Mutations in a nanobody designed against a bacterial TfoX/Sxy family protein

Sequence of the target, a TfoX/Sxy family protein or one domain of it: MPPDPTLVIRLREACLPHGAVEKSMFGGLAFMVRGHMACGILGRDLMARVGPPAAAAALGRPGVRPMDFTGRPLAGYLYVGPAGTRTDRMLADWVRACVSFVGSLPPRTTGSPRRRAPGKKSGTAGVKAAKSGSRRSPRG

Starting nanobody, numbered sequentially like the target: DVQLVESGGGLVQPGGSLRLSCAASESDFSWFFMAWYRQGPGEQRELVAVIDFDGDTEYADSVKGRFTISRDNAKNMVYLLMSNLRPEDTAVYYCNRDRNGPWGQGTQVTVSS

Modelled complex:
Amino acid sequence: MPPDPTLVIRLREACLPHGAVEKSMFGGLAFMVRGHMACGILGRDLMARVGPPAAAAALGRPGVRPMDFTGRPLAGYLYVGPAGTRTDRMLADWVRACVSFVGSLPPRTTGSPRRRAPGKKSGTAGVKAAKSGSRRSPRG
Amino acid sequence: DVQLVESGGGLVQPGGSLRLSCAASESDFSWFFMAWYRQGPGEQRELVAVIDFDGDTEYADSVKGRFTISRDNAKNMVYLLMSNLRPEDTAVYYCNRDRNGPWGQGTQVTVSS
């Protein structure tokens, strides 16, 4: 499904004060802030990167769903359907949350070699031993 | 119509290493997220690793510390560096952004002495 044209216009406006750079993506559109993907559009849904604590806190709000297309929820990401972006104020609040989160990340520099330094620490992706809990006998 | 092509599999001894590659058929194609999955003999396909557009990663517990997913956004390439391979890692490996498909052909990894 192509991105909803009305949401595209609205999200462009909401992202403009934050210096976002628009990037076309397969199936959607992303908005980059200081080199980080902050938010985007997939179909009629806002894709919101708000970070793990904010994502967990938001799950009861209108239109909010976990981003679980991989088969399990991705920490820090949400889909927000039309009920959660009905007004421009609601959309702007989501964008501010996304920008606040990516503003807390280390600056992204083009051309700097990436070593394993940043991605492993402090992530909530800590060791979750219980996840492999299907330790029961295999199906026959 | 975009196709994903996995490559880099092969036969390797336990403790060995392989690097898998995932290429999109179109050079300017960008993805929000990419993931590697694997399917062992008689098993369901399972998630192995995920990388977002910024390069942040998550791993299945069974491969954490041994596998590294990475991406080159300029080339629309995703990689899986597999180290310290074990017989249990034997599977067909697939890259994808959505567990519901469509799926490519995959690349076979066989870990056997």

The structures and binding effects described here, however plausible, were computed and not measured.

(1) Carrying Y59W in CDR2, the binder formed a predicted interaction that roughly matched that of the parent, the starting design. The tyrosine had hydrogen bonded to target R72 through its backbone, whereas the tryptophan only grazed that residue. Neither ring appeared to contribute much to the interface, and the parent was kept.

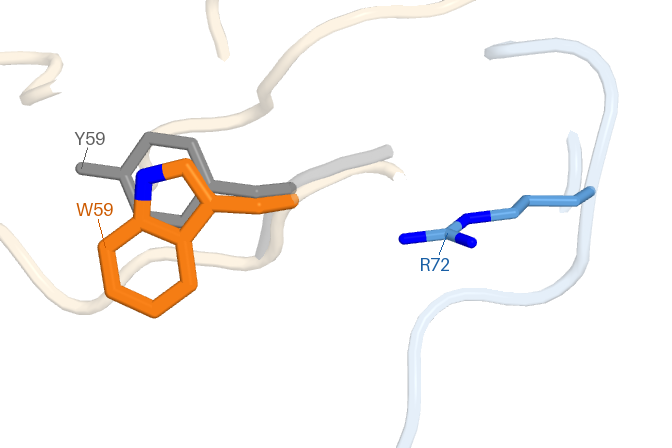
Y59W beside target R72, with the old side chain in gray, the new one in orange and the target in blue. The close-ups each come from a single predicted structure, whose polar contacts are dashed; the text goes by what most predictions agree on, which may be fewer bonds.

(2) Due to F29I in CDR1, the predicted interaction was severely undermined, and the mutation was discarded. The phenylalanine had rested against F26 in a target loop. The variant could not be placed reliably on the target, so its contacts are unknown. A shorter, β-branched side chain may have lost the aromatic pairing or altered the shape of CDR1.

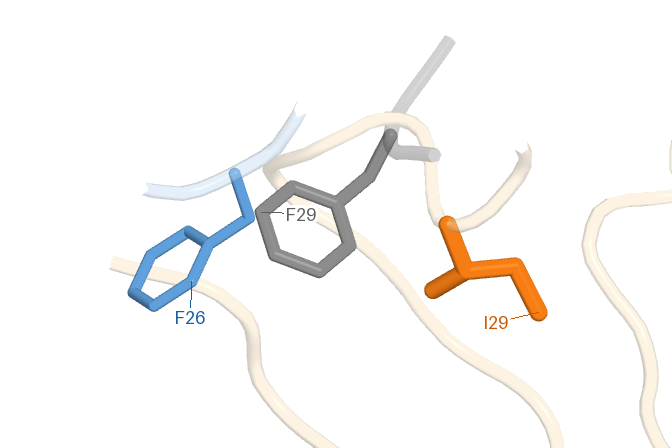
F29I overlaid on the parent's pose, with target F26.

(3) When D54E was introduced into CDR2, the prediction was for looser binding, and the parent stayed. The aspartate had lain against target H36 and R49, hydrogen bonding to H36 and the M37 backbone and forming a salt bridge with R49, while its own backbone bonded to target R108. No dependable pose emerged for the glutamate. Since the charge was unchanged, the extra methylene may have been hard to accommodate among these closely spaced partners.

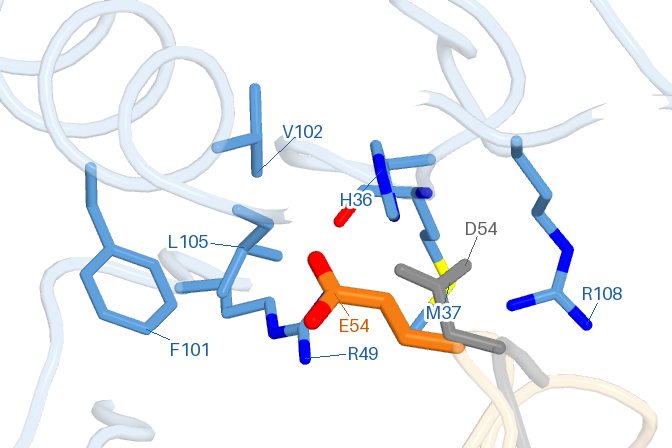
D54E overlaid on the parent's pose, with target residues including H36, M37, R49 and R108.

(4) The D52Y variant probably bound less strongly, according to the prediction, and was set aside. In CDR2, the aspartate had formed a salt bridge with target R49 and had both touched and hydrogen bonded to target Y77. The variant's placement was too uncertain to interpret, but a bulky, neutral ring would plausibly be a poor substitute for a short carboxylate between these strand residues.

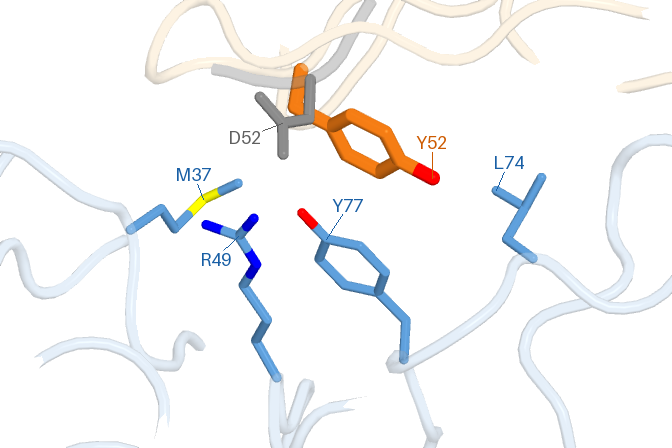
D52Y with target M37, R49, L74 and Y77.

(5) Carrying F33L in CDR1, the binder formed a weaker predicted interaction than the parent, which was retained. The phenylalanine had occupied a hydrophobic patch made of target M47, M67, F69, L74 and Y77. Leucine reached only F69, T70 and L74, and the pose shifted. Binder F32 picked up target M67 and Y77 but left G28 and L29, and binder S30 left target M25. The smaller side chain apparently filled the patch incompletely.

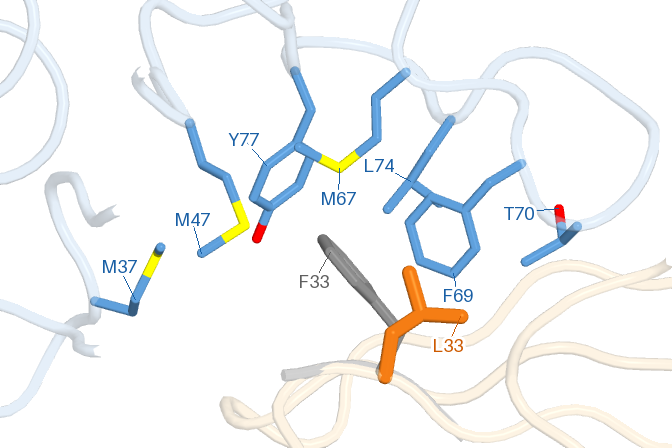
F33L with target residues including M47, M67, F69, L74 and Y77.

(6) Due to W31Y in CDR1, the predicted interaction was reinforced, and this variant became the parent. The tryptophan had made only glancing contact with target M25, whereas the tyrosine packed against target F26. The smaller ring may have settled more easily beside this loop, turning a largely idle position into an aromatic contact.

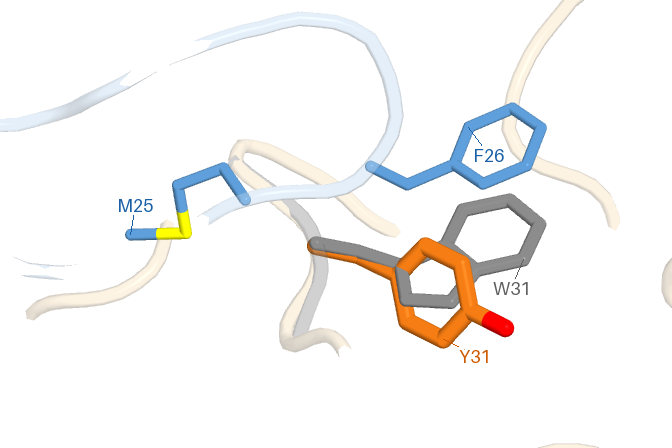
W31Y with target M25 and F26.

(7) When S30G was introduced into CDR1, looser binding was predicted, and the serine was kept. The backbone hydrogen bond to target F26 survived, but glycine could not reproduce the serine's packing against target M25. Farther away, binder D52 no longer packed against target Y77 and binder E58 lost its bond to the target A75 backbone, although binder D56 gained a salt bridge with target R108. Greater loop flexibility may have added to the cost of removing the side chain.

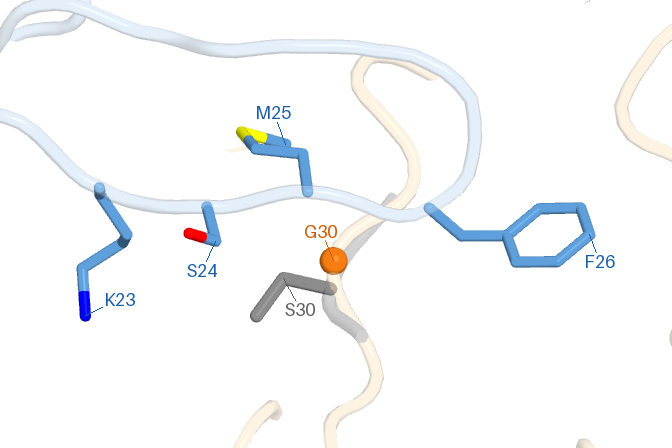
S30G with target K23, S24, M25 and F26.

(8) The F33W variant was expected to bind less strongly and was not adopted. In the current parent, the phenylalanine touched target M67, F69, L74 and Y77. Tryptophan kept all of these and added M47, so the contacts alone did not explain the decline. Taken with F33L, the result suggested that the patch suited the particular size and shape of a phenyl ring.

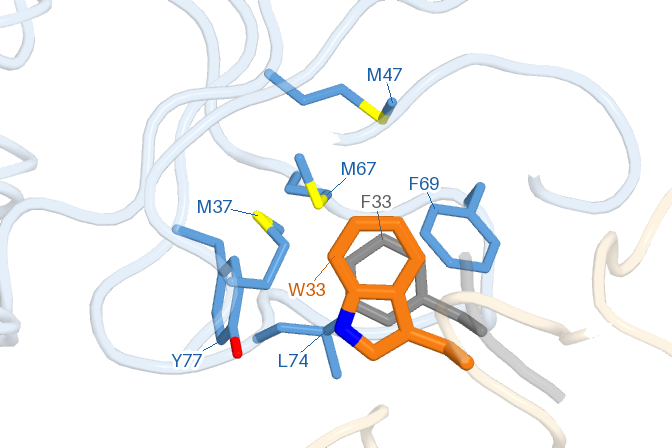
F33W with target residues including M47, M67, F69, L74 and Y77.

(9) Carrying R99M in CDR3, the binder formed a far weaker predicted interaction than the parent, and the mutation was rejected. Like the arginine, methionine made a backbone hydrogen bond with target F69 and lay against target T70 and G71. The changes appeared in CDR2, where D52 lost its salt bridge to target R49 and its packing on Y77, F53 left target M37, and D56 gained a salt bridge with target R108. Arginine's charge or polar tip may have helped to orient the binder, but the local contacts offered no explanation.

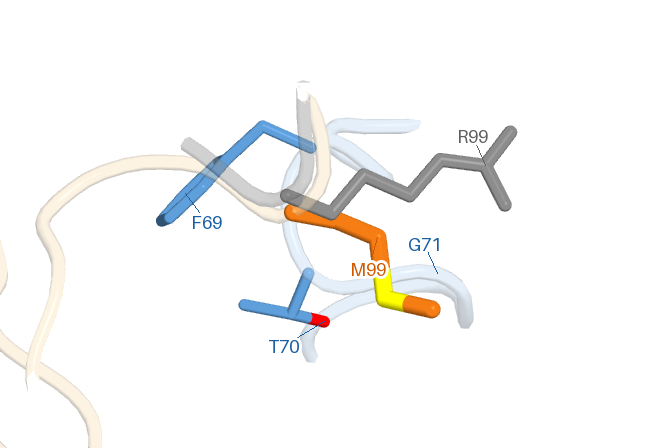
R99M with target F69, T70 and G71.

(10) Due to F33I, the predicted interaction was undermined, and the parent was again unchanged. Isoleucine held on to target F69 and L74 but fell short of M67 and Y77, and binder F53 lost contact with target M37. As with leucine, hydrophobicity alone seemed insufficient without the reach and flat face of phenylalanine.

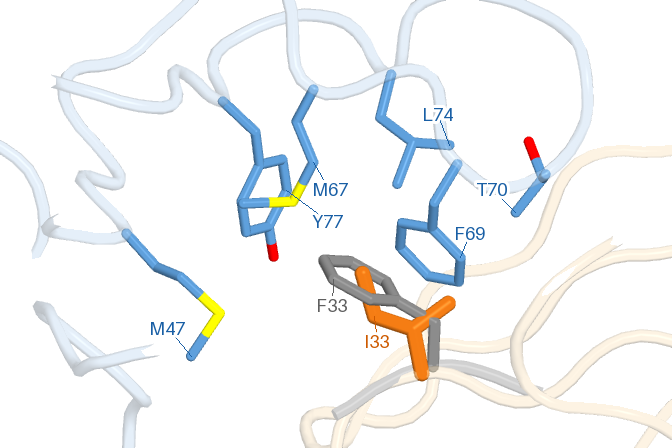
F33I with target residues including M67, F69, L74 and Y77.

(11) When D54S was introduced, much tighter binding was predicted, and the variant became the new parent. The aspartate had formed salt bridges with target R49 and R108 and hydrogen bonds to H36 and the M37 backbone. Serine gave up the salt bridges and the H36 bond but kept the bond to M37, nestled against H36 and M37, and bonded to R108 through its own backbone. The pose shifted, bringing binder F33 and D52 onto target M37 and letting binder D56 hydrogen bond to H36. Binder F29 left target F26, V50 left T70, and D52 lost its salt bridge to R49. Together with D54E, this suggested that a small polar side chain mattered more here than charge, perhaps because it allowed a closer fit.

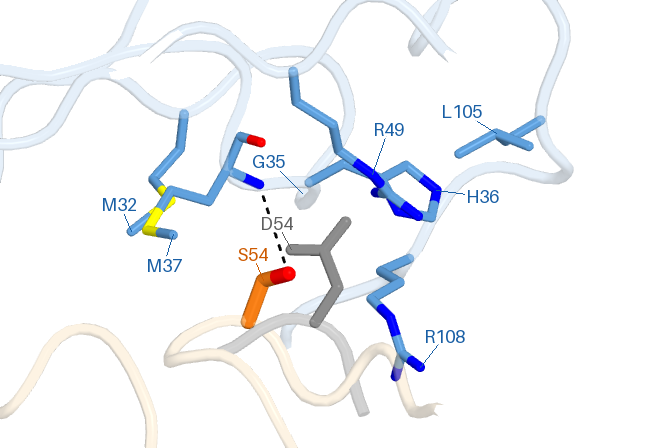
D54S with target residues including H36, M37, R49 and R108.

(12) The E58Q variant, also in CDR2, was predicted to bind more strongly and was carried forward as the parent. Both side chains touched target L74 and hydrogen bonded to the backbone of A75, but glutamine also packed against A75. A neutral amide probably suited this nonpolar stretch of loop because it kept the hydrogen bond without the cost of stripping water from a charged group.

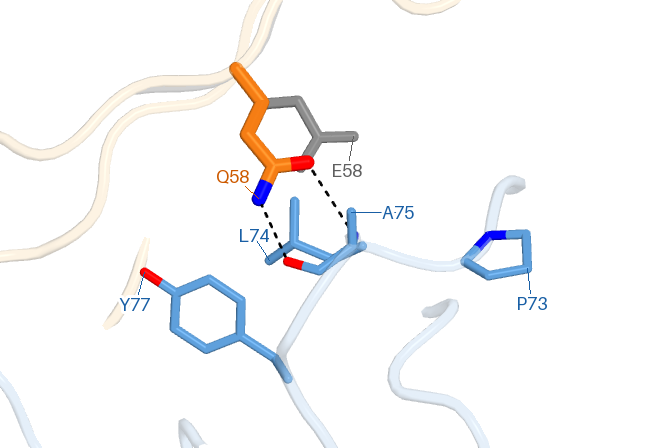
E58Q with target P73, L74, A75 and Y77.

(13) Carrying F32M in CDR1, the binder formed a predicted interaction about equal to that of the parent, which was kept. The phenylalanine had spread across target M25, G28, L29, A30, M37 and M47. In a shifted pose, methionine retained M25, M37 and M47 and exchanged the others for L42. This surface apparently accepted a flexible hydrophobic chain as readily as a ring.

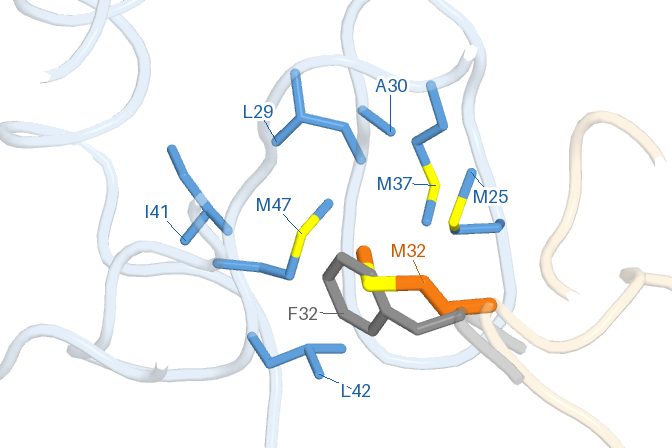
F32M with the parent overlaid on the variant's pose, showing target residues including M25, M37, L42 and M47.

(14) Due to Q58V, the predicted interaction was undermined, so glutamine remained. Valine still touched target L74 but lost both the packing against A75 and the hydrogen bond to its backbone. Removing the charge was therefore unlikely to be the whole benefit of E58Q, as the position also seemed to need length and a polar tip.

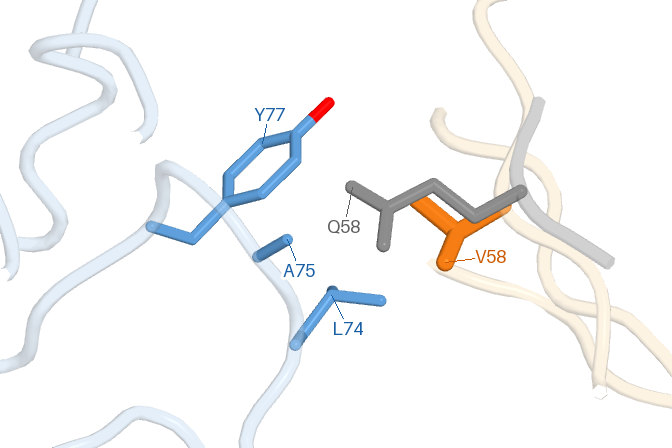
Q58V with target L74, A75 and Y77.

(15) When R99F was introduced, far looser binding was predicted, and the arginine was retained. Phenylalanine packed against target F69 but lost the arginine's backbone hydrogen bond to that residue and its contacts with T70 and G71. Binder V50 gained contact with target F69, while binder F32 withdrew from target G28, L29 and A30. With both methionine and phenylalanine faring badly, a hydrophobic side chain seemed unable to replace whatever arginine supplied.

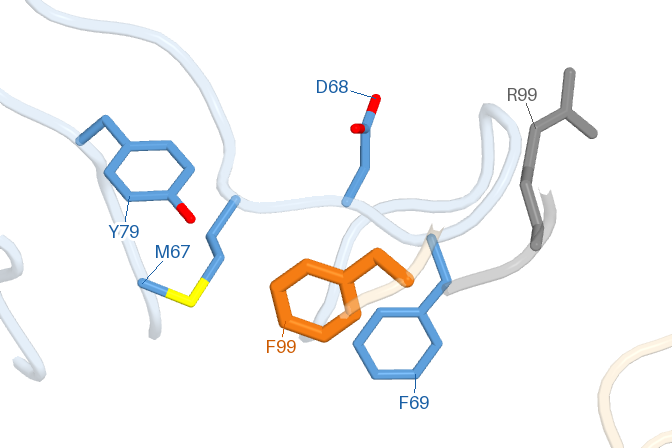
R99F with the parent overlaid on the variant's pose, showing target M67, D68, F69 and Y79.

(16) The F53I variant, in CDR2, was expected to bind about as strongly as the parent and did not replace it. The phenylalanine had touched target M25 and M32, whereas isoleucine met K23 and M37 in a shifted pose. Binder Y31 gained contacts with target S24 and M25 and took over from S30 the backbone hydrogen bond to target F26, while binder F32 left target M25 and G28. These gains and losses appeared to cancel.

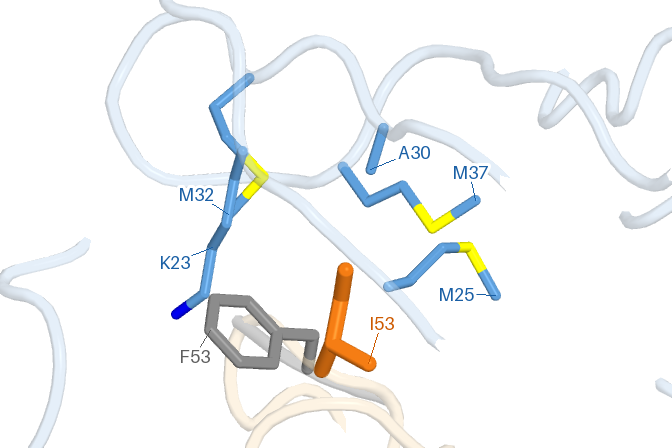
F53I with target K23, M25, A30, M32 and M37.

The best design overall combined W31Y, D54S and E58Q. It had a confidently modelled interface and was predicted to bind far better than the starting nanobody.

Final sequence: DVQLVESGGGLVQPGGSLRLSCAASESDFSYFFMAWYRQGPGEQRELVAVIDFSGDTQYADSVKGRFTISRDNAKNMVYLLMSNLRPEDTAVYYCNRDRNGPWGQGTQVTVSS

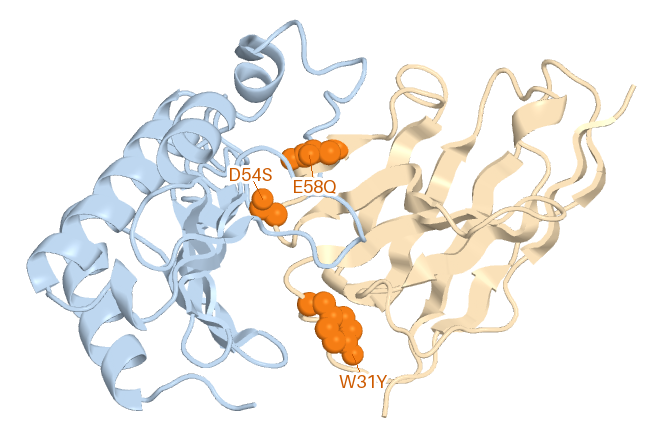
The whole final complex, with the target in pale blue, the binder in pale orange and the side chains that differ from the start as orange spheres.

Against this target, the predictions favored a hydrophobic core supplied largely by CDR1. Binder position 33 did best with phenylalanine, which sat against target M37, M67, F69, L74 and Y77. Positions 32 and 53, facing the methionine-rich strands, were more tolerant, accepting methionine and isoleucine respectively. Near target F26, tyrosine was preferred at binder position 31 and serine at 30. Phenylalanine was also preferred at 29, although it no longer packed on F26 in the final design.

Around this core, the predictions favored polar side chains of the appropriate length: aspartate at binder position 52 for target Y77, a small serine at 54 beside target H36 and M37, and a neutral glutamine at 58 to reach the target A75 backbone. Binder D56, which was never varied, supplied the salt bridges to target R49 and R108. In CDR3, arginine at 99 was strongly preferred along the target loop from F69 to G71. The changes to avoid, as modelled, were hydrophobic replacements at 99 or 58, isoleucine at 29, glycine at 30, aliphatic or larger aromatic residues at 33, a bulky ring at 52 and acidic side chains at 54.